# Side-chain edits to a minibinder against an acyl-CoA-binding domain protein

The starting design was a 90-residue minibinder that laid two helices against a eumetazoan target, acyl-CoA-binding domain-containing protein 5-like.

Target sequence (possibly a single domain): MPNLLSHPGSFQPTNEMMLKFYGFYKQATEGPCKLSRPGFWDPIGRYKWDAWSSLGDMTKEEAMIAYVEEIKKFIYLVDLVYL

Starting design: DDDDKEEKWLAIEFFIIMGGIAALFLKLLKARIRAKKNGDDKKYKKEKKKIEKDLQKHKKKEDKAMDEIIKLMAKREKKKKKKKKKKKKQ

Co-folded model of the target and the binder:
């Protein structure tokens, strides 16, 4: 039975998925974003900021739940592809 | 070929990080639910502090891995933009 480590090249996280988990992680550990948006010279910082700030007033507990629920969706999709 | 190896390693690292963080979040959520049912805030605060120590213990490693993933994402987008510009100039 193959595992994800045997086939990492057939499965890769999308940019949207990585940013979604980044946003939930920051909200869950640090709370709502209080930082100013980075300048145009820092496009990577802007992607990170946008992902985090878009969650608004989501509480740390809500963000933890959202993170876990997103991983469940991901595991479910992997099971469907695998099966 | 070096790019393929880096991408595979980062995908594995990403899964390990996601799983570890999710497990800690689940522990916190379960502790909160038990405290709410039992009305035992003192036990919840003790359990929460223990789990937060574990989370902080690995936070530097997890933050670094997330930064590496974001850098790879930006690298992929730069390559896509360069290919589009070359195609339009032809």
């Amino acid at each position: 039975m193959p595992n994800l480590l045997s086939h990492p090249g057939s499965f890769q996280p999308t940019n949207e998925m990585m940013l979604k988990f980044y946003g939930f992680y920051k909200q869950a550990t640090e709370g709502p974003c209080k930082l100013s948006r980075p300048g145009f010279w820092d496009p990577i910082g802007r992607y990170k900021w946008d992902a985090w700030s878009s969650l608004g007033d989501m509480t740390k507990e809500e963000a933890m739940i959202a993170y876990v629920e997103e991983i469940k969706k991901f595991i479910y999709l992997v099971d469907l592809v695998y099966l | 070929d070096d790019d393929d190896k880096e991408e595979k390693w980062l995908a594995i690292e990403f899964f390990i990080i996601m799983g570890g963080i999710a497990a800690l979040f689940l522990k916190l959520l379960k502790a909160r639910i038990r405290a709410k049912k039992n009305g035992d805030d003192k036990k919840y605060k003790k359990e929460k502090k223990k789990i937060e120590k574990d989370l902080q213990k690995h936070k530097k490693k997890e933050d670094k891995a997330m930064d590496e993933i974001i850098k790879l994402m930006a690298k992929r987008e730069k390559k896509k933009k360069k290919k589009k510009k070359k195609k339009k100039k032809q």

Helix 1 presented a hydrophobic stripe, from binder F14 to L29, to a surface that included target F21, M64, Y67 and I71. Helix 2 lay across target M18, Y22 and I44. Binder R32, K59 and D67 formed salt bridges with target E61, E30 and K48, respectively.

All structures were predicted, and all outcomes were computed from their interfaces rather than measured. Each design was made from, and compared with, the best one so far, called the working design.

Design 1. F25L shortened a helix 1 residue that rested on target A28, M64 and Y67. The design underperformed in silico. Leucine kept the latter two contacts but lost target A28, suggesting that the site suits the reach of a phenyl ring.

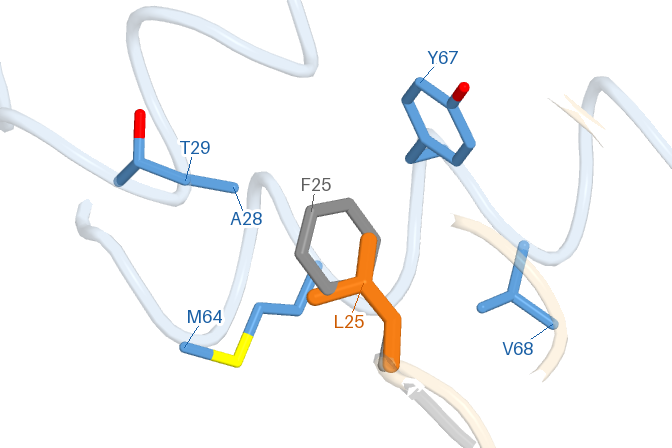
F25L beside target A28, M64 and Y67, with the old side chain gray, the new one orange and target residues blue. The close-ups each come from a single predicted structure, whose polar contacts are dashed; the description keeps to bonds found in a majority of the models.

Design 2. R32L and D67S replaced the salt-bridge partners of target E61 and K48. The pair gave a predicted gain and was carried forward. Binder L32 only grazed target E61, and binder S67 had no stable partner. The bridges appeared dispensable, although the contacts did not explain the gain.

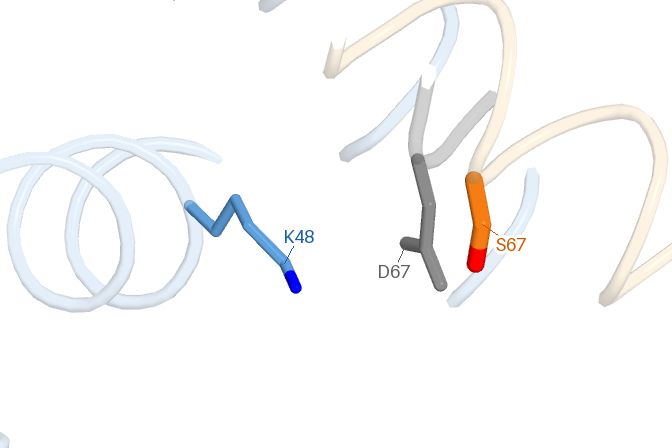
D67S beside target K48.

Design 3. E52K, Q56W and R76F altered helix 2, where the first two positions had no stable target contact and binder R76 brushed target Q12, P13, N15 and M18. The calculation strongly disfavored the combination. The binder could not be placed reliably, leaving the cause unresolved.

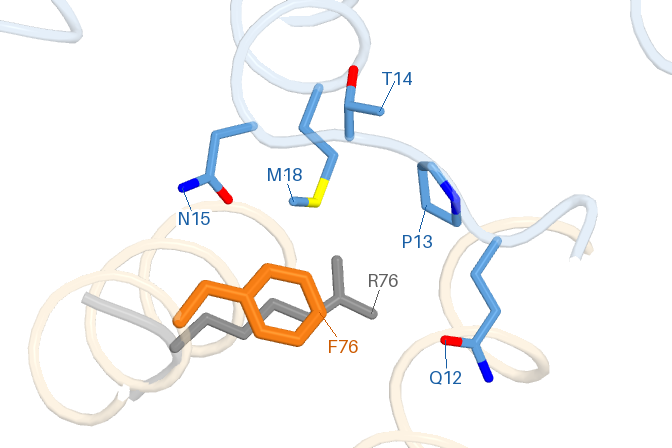
R76F near target Q12, P13, N15 and M18.

Design 4. F25L was combined with A74Y, at a contact with target I44, and R76T, at the light contact around target P13. A large predicted loss followed. Leucine again lost target A28, threonine held no contact, and tyrosine spread over target P43, I44 and Y47. F25L probably contributed, given its effect alone.

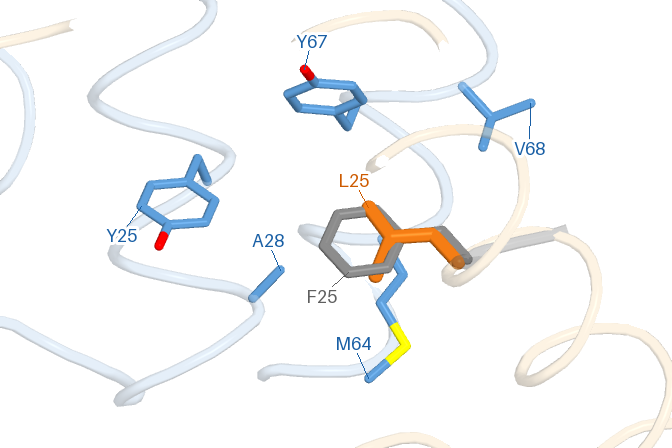
F25L among target Y25, A28, M64 and Y67.

Design 5. A11S added a hydroxyl to a residue that lightly touched target Q12 and P13. The score was essentially unchanged, and the working design stood. Serine also brushed target F11, but its contacts were probably too faint to matter.

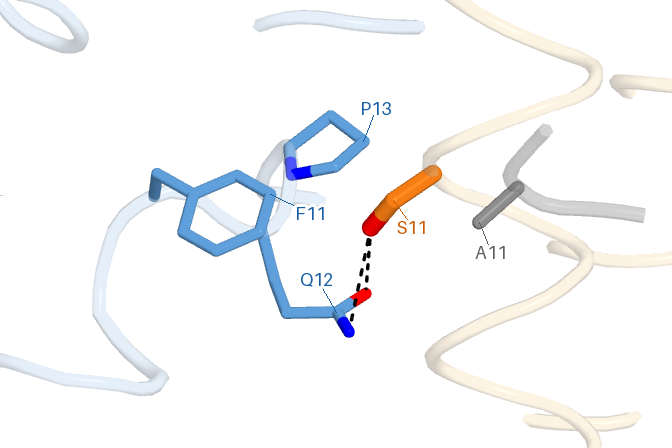
A11S beside target F11, Q12 and P13.

Design 6. E52Q neutralized a helix 2 residue with no stable target partner. The calculation was indifferent to the edit, which was not kept. Glutamine was likewise unengaged, consistent with a peripheral position.

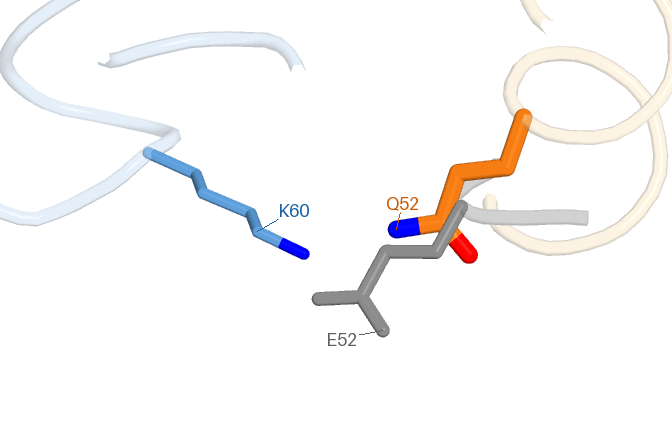
E52Q near target K60.

Design 7. F14R, L26Q, K59E and M66Y were made together. The old residues touched, in order, target P13, M18 and F21; V68; E30; and F21 and Y22. The design was inferior by the score. Glutamine kept its contact and tyrosine added target M18, but arginine disengaged and glutamate faced the like-charged target E30. Lost aromatic packing and charge repulsion were both plausible costs.

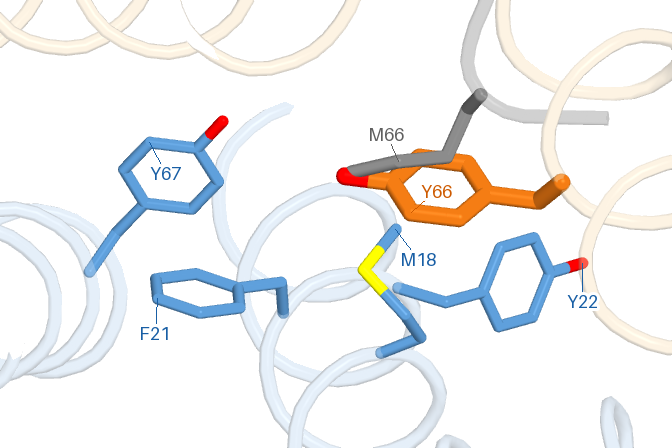
M66Y near target M18, F21 and Y22, with the old binder superposed on the new pose.

Design 8. M18L changed a helix 1 methionine lying against target F21, Y67 and I71. The edit was predicted to boost binding and entered the working design. Leucine retained target F21 and I71, while helix 2 gained a salt bridge to target K60 and a hydrogen bond to the backbone of target T29. The less flexible side chain may have seated the binder more favorably.

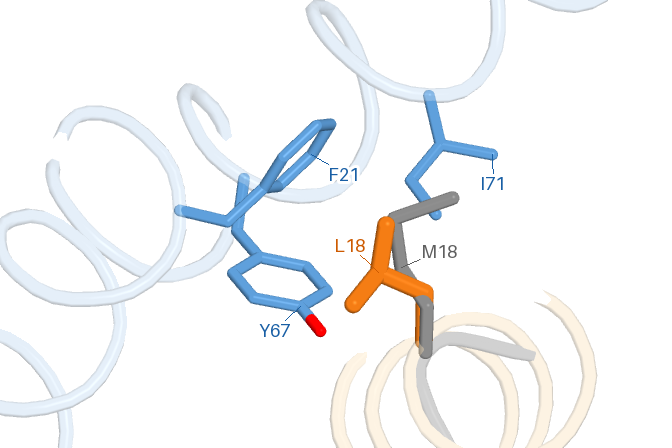
M18L against target F21, Y67 and I71.

Design 9. K8N changed a residue that grazed target Q12. It came with M73L, at a contact with target N15, M18, L19 and I44, and R76M, where arginine now hydrogen-bonded to the backbone of target P13. The design underperformed by a wide margin in silico. Asparagine and leucine made only faint contacts, and methionine held none. Losing both packing and a hydrogen bond in this region was a likely cause.

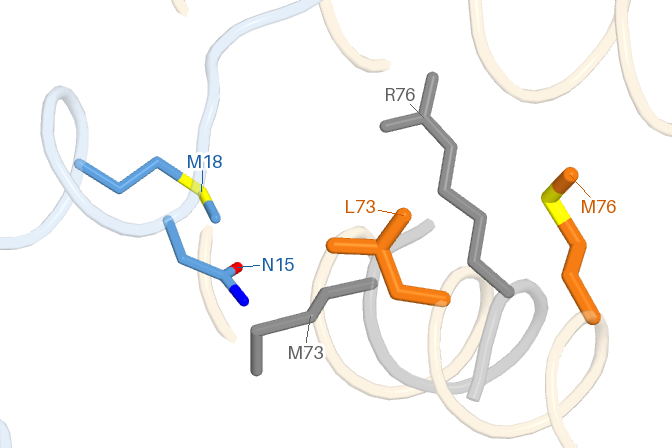
M73L and R76M near target N15 and M18, with the old binder superposed on the new pose.

Design 10. F15Y, L26T and M73K made three contacts more polar: the first with target F11 and F74, the second with target V68, and the third with target N15, M18, L19 and I44. The calculation favored the set, which became the working design. In a shifted pose, tyrosine hydrogen-bonded to the backbone of target F11 and lay against target F11, P13 and M17. Lysine hydrogen-bonded to target N15 and the P13 backbone, while threonine only skimmed target V68. Loops often expose unpaired backbone groups, so the new bonds may explain the gain, although no edit was isolated.

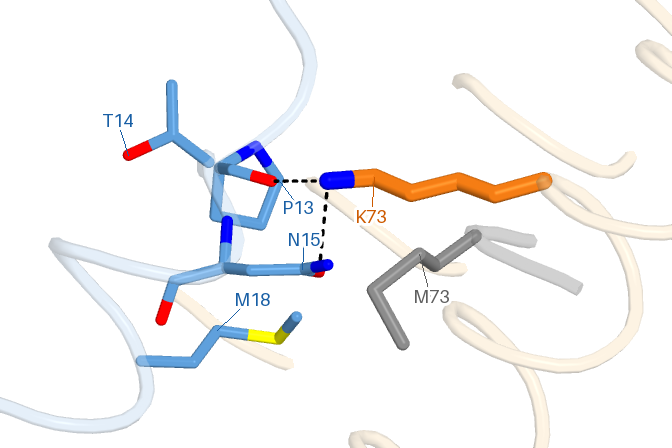
M73K near target P13, T14 and N15, with the old binder superposed on the new pose.

Design 11. K8N, A22G and K80E changed, respectively, a lysine brushing target F11 and Q12, an alanine nestled against target Y67, V68 and I71, and an unengaged lysine. The result was far inferior by the score, and no dependable pose emerged. Glycine, which removes a packing methyl group and tends to destabilize helices, was the likeliest cause.

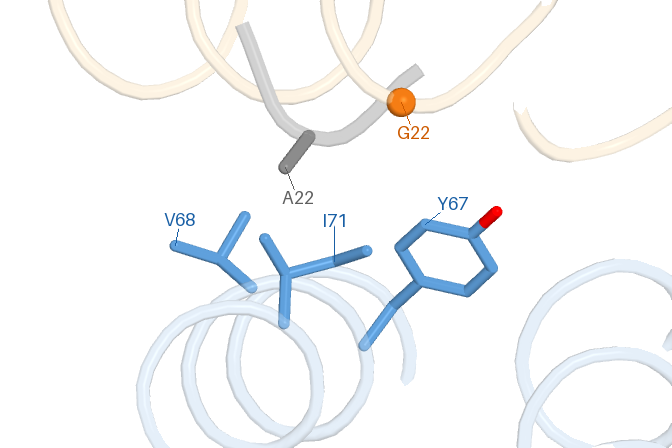
A22G beside target Y67, V68 and I71.

Design 12. I21F, K59I and M66F replaced residues touching, in order, target Y25 and Y67; Y22 and Y25; and M18. Together they were predicted to diminish binding. The pose moved: binder F21 kept the same partners, I59 met target Y25 and T29, and binder F66 met target F21, Y22 and Y25. Binder Y15, F25 and L29 each lost some packing, suggesting that the added bulk displaced helix 1.

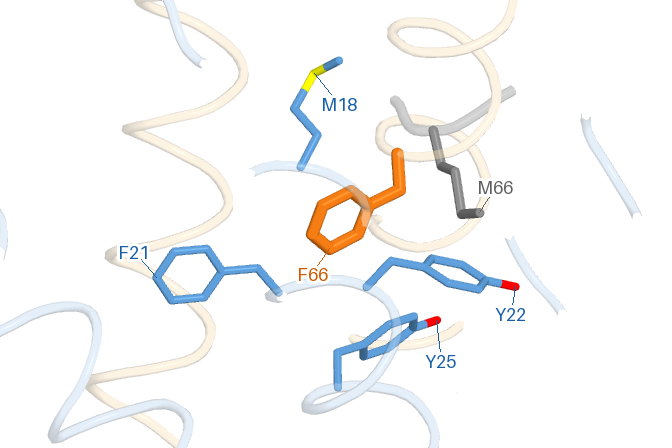
M66F near target M18, F21, Y22 and Y25, with the old binder superposed on the new pose.

Design 13. K8N and A22G recurred, now with I69L, at a contact with target P13 and M18, and K89I, away from the interface. The predicted loss was large. The complex could not be modelled with confidence, and the resemblance to design 11 pointed toward the shared edits.

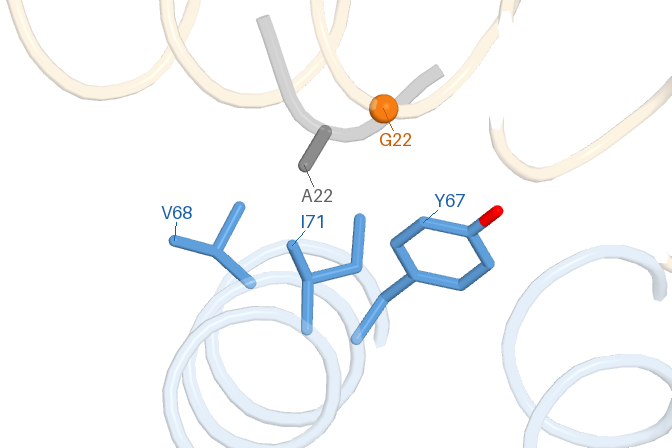
A22G facing target Y67, V68 and I71.

Design 14. K8D and A11S altered residues beside target F11 and Q12, I70M replaced one that just reached target N15 and M18, and K80E reversed an unengaged charge. This set outperformed the working design in silico and replaced it. Aspartate hydrogen-bonded to target Q12, and methionine settled against target N15, M18 and L19. Serine kept the existing contacts and glutamate stayed free, so K8D and I70M were the more plausible contributors, though neither was tested alone.

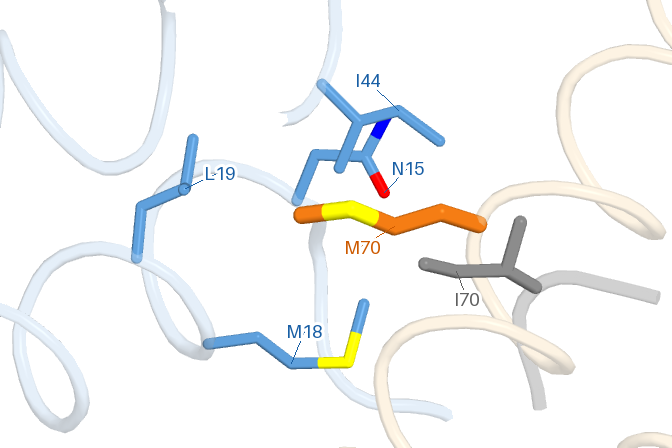
I70M beside target N15, M18, L19 and I44.

Design 15. S11Y enlarged the residue against target F11 and Q12, and F14W the one against target P13 and M18. The calculation disfavored the pair. Tyrosine added target P13 and tryptophan added target M17 and F21, but binder E7 and D8 lost their hold on target Q12. The larger rings may have crowded the loop.

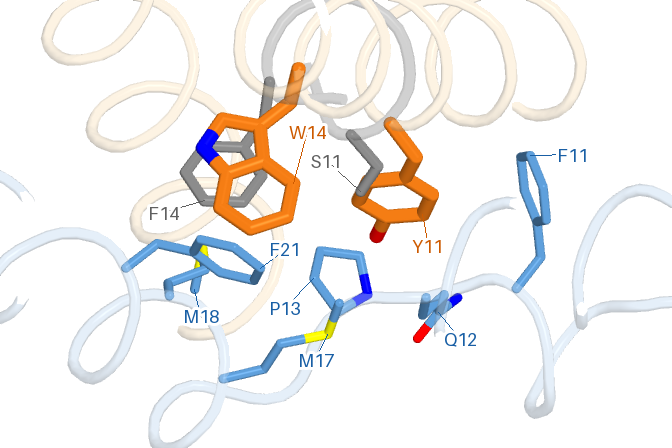
F14W and S11Y near target F11, Q12, P13, M17, M18 and F21.

Design 16. F25Y added a hydroxyl to the ring enclosed by target Y25, A28, T29, M64 and Y67, while L32M changed a contact with target E61. The design was far inferior by the score and gave no reliable pose. A hydroxyl may fit poorly in this largely nonpolar site, although L32M could not be excluded.

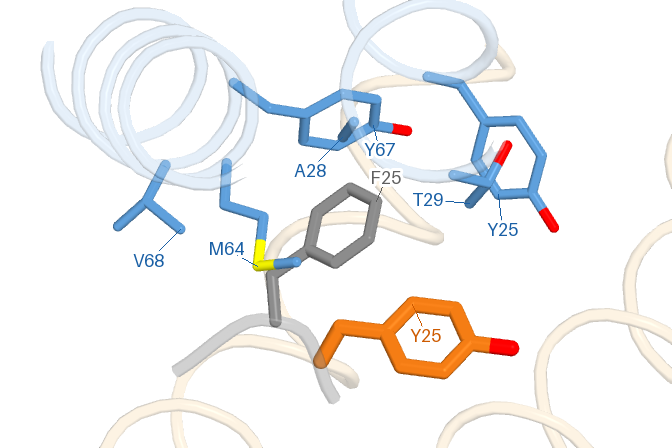
F25Y among target Y25, A28, T29, M64 and Y67, with the variant superposed on the earlier pose.

Design 17. E7V, at a contact with target Q12, accompanied A22G and F25I, at the neighboring sites around target Y67. Binding was predicted to diminish sharply, and the binder's placement was uncertain. Shrinking both binder A22 and F25 probably undermined the packing of helix 1.

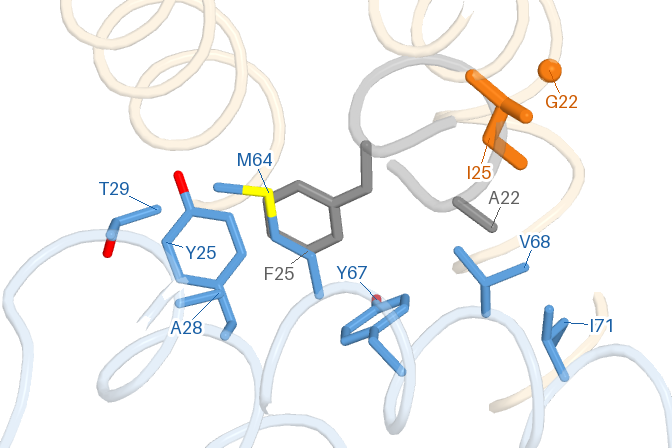
F25I and A22G near target A28, M64, Y67 and I71, with the variant superposed on the earlier pose.

Design 18. S11W put a large ring at the contact with target F11 and Q12, while F14S removed the ring on target P13 and M18. The exchange produced a large predicted loss. Tryptophan reached target Q12, P13 and M18, but serine disengaged. A ring one helical turn away apparently could not replace binder F14.

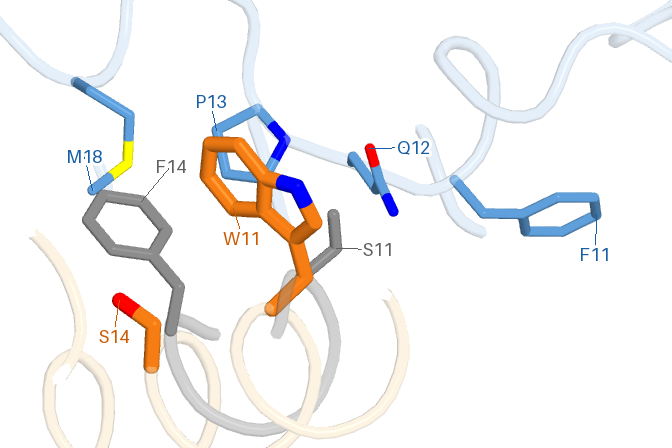
S11W and F14S beside target F11, Q12, P13 and M18.

Design 19. A22G alone removed the methyl group lying against target Y67 and I71. It was strongly disfavored by the calculation, with no credible pose. This edit could therefore have accounted for designs 11, 13 and 17, presumably through lost packing, a less stable helix or both.

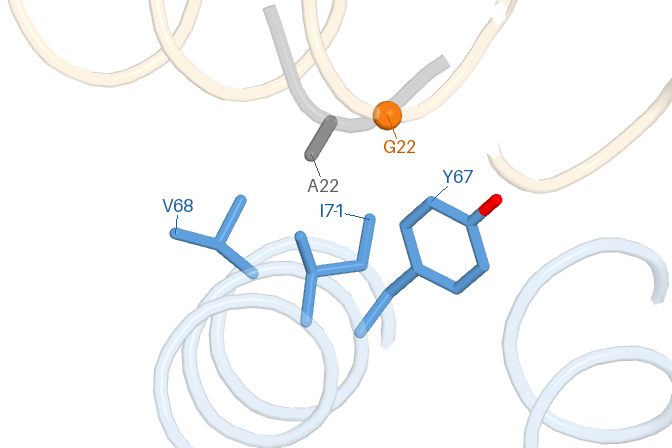
A22G next to target Y67, V68 and I71.

Design 14 was the best overall, far superior to the start by the score and with a confidently predicted interface. It carried K8D, A11S, F15Y, M18L, L26T, R32L, D67S, I70M, M73K and K80E.

Final design: DDDDKEEDWLSIEFYIILGGIAALFTKLLKALIRAKKNGDDKKYKKEKKKIEKDLQKHKKKEDKAMSEIMKLKAKREKKEKKKKKKKKKQ

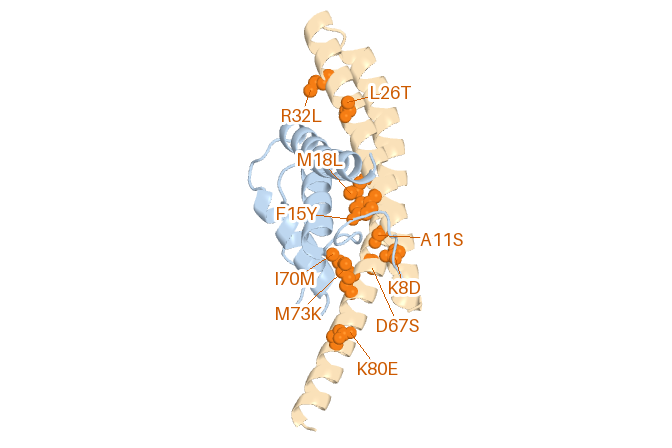
The final complex, with the target pale blue, the binder pale orange and side chains that differ from the start as orange spheres.

The predictions favored a closely fitted hydrophobic face on helix 1: phenylalanine at binder position 14 against target P13 and M18, leucine at 18 against target F21 and I71, alanine at 22 against target Y67 and I71, and phenylalanine at 25 reaching target A28. Binder I21, L28 and L29 extended this face, and binder M66, I69 and M70 covered the region around target M18. At the target's F11 to T14 loop, the favored designs carried hydrogen-bonding side chains (binder D8, Y15 and K73), each introduced alongside other edits. The starting salt bridges appeared unnecessary. The calculation disfavored glycine at binder position 22 and leucine at 25 as single edits. Less directly, it argued against other replacements of binder F14 or F25, large rings at 11, 21 or 66, and an acidic residue facing target E30.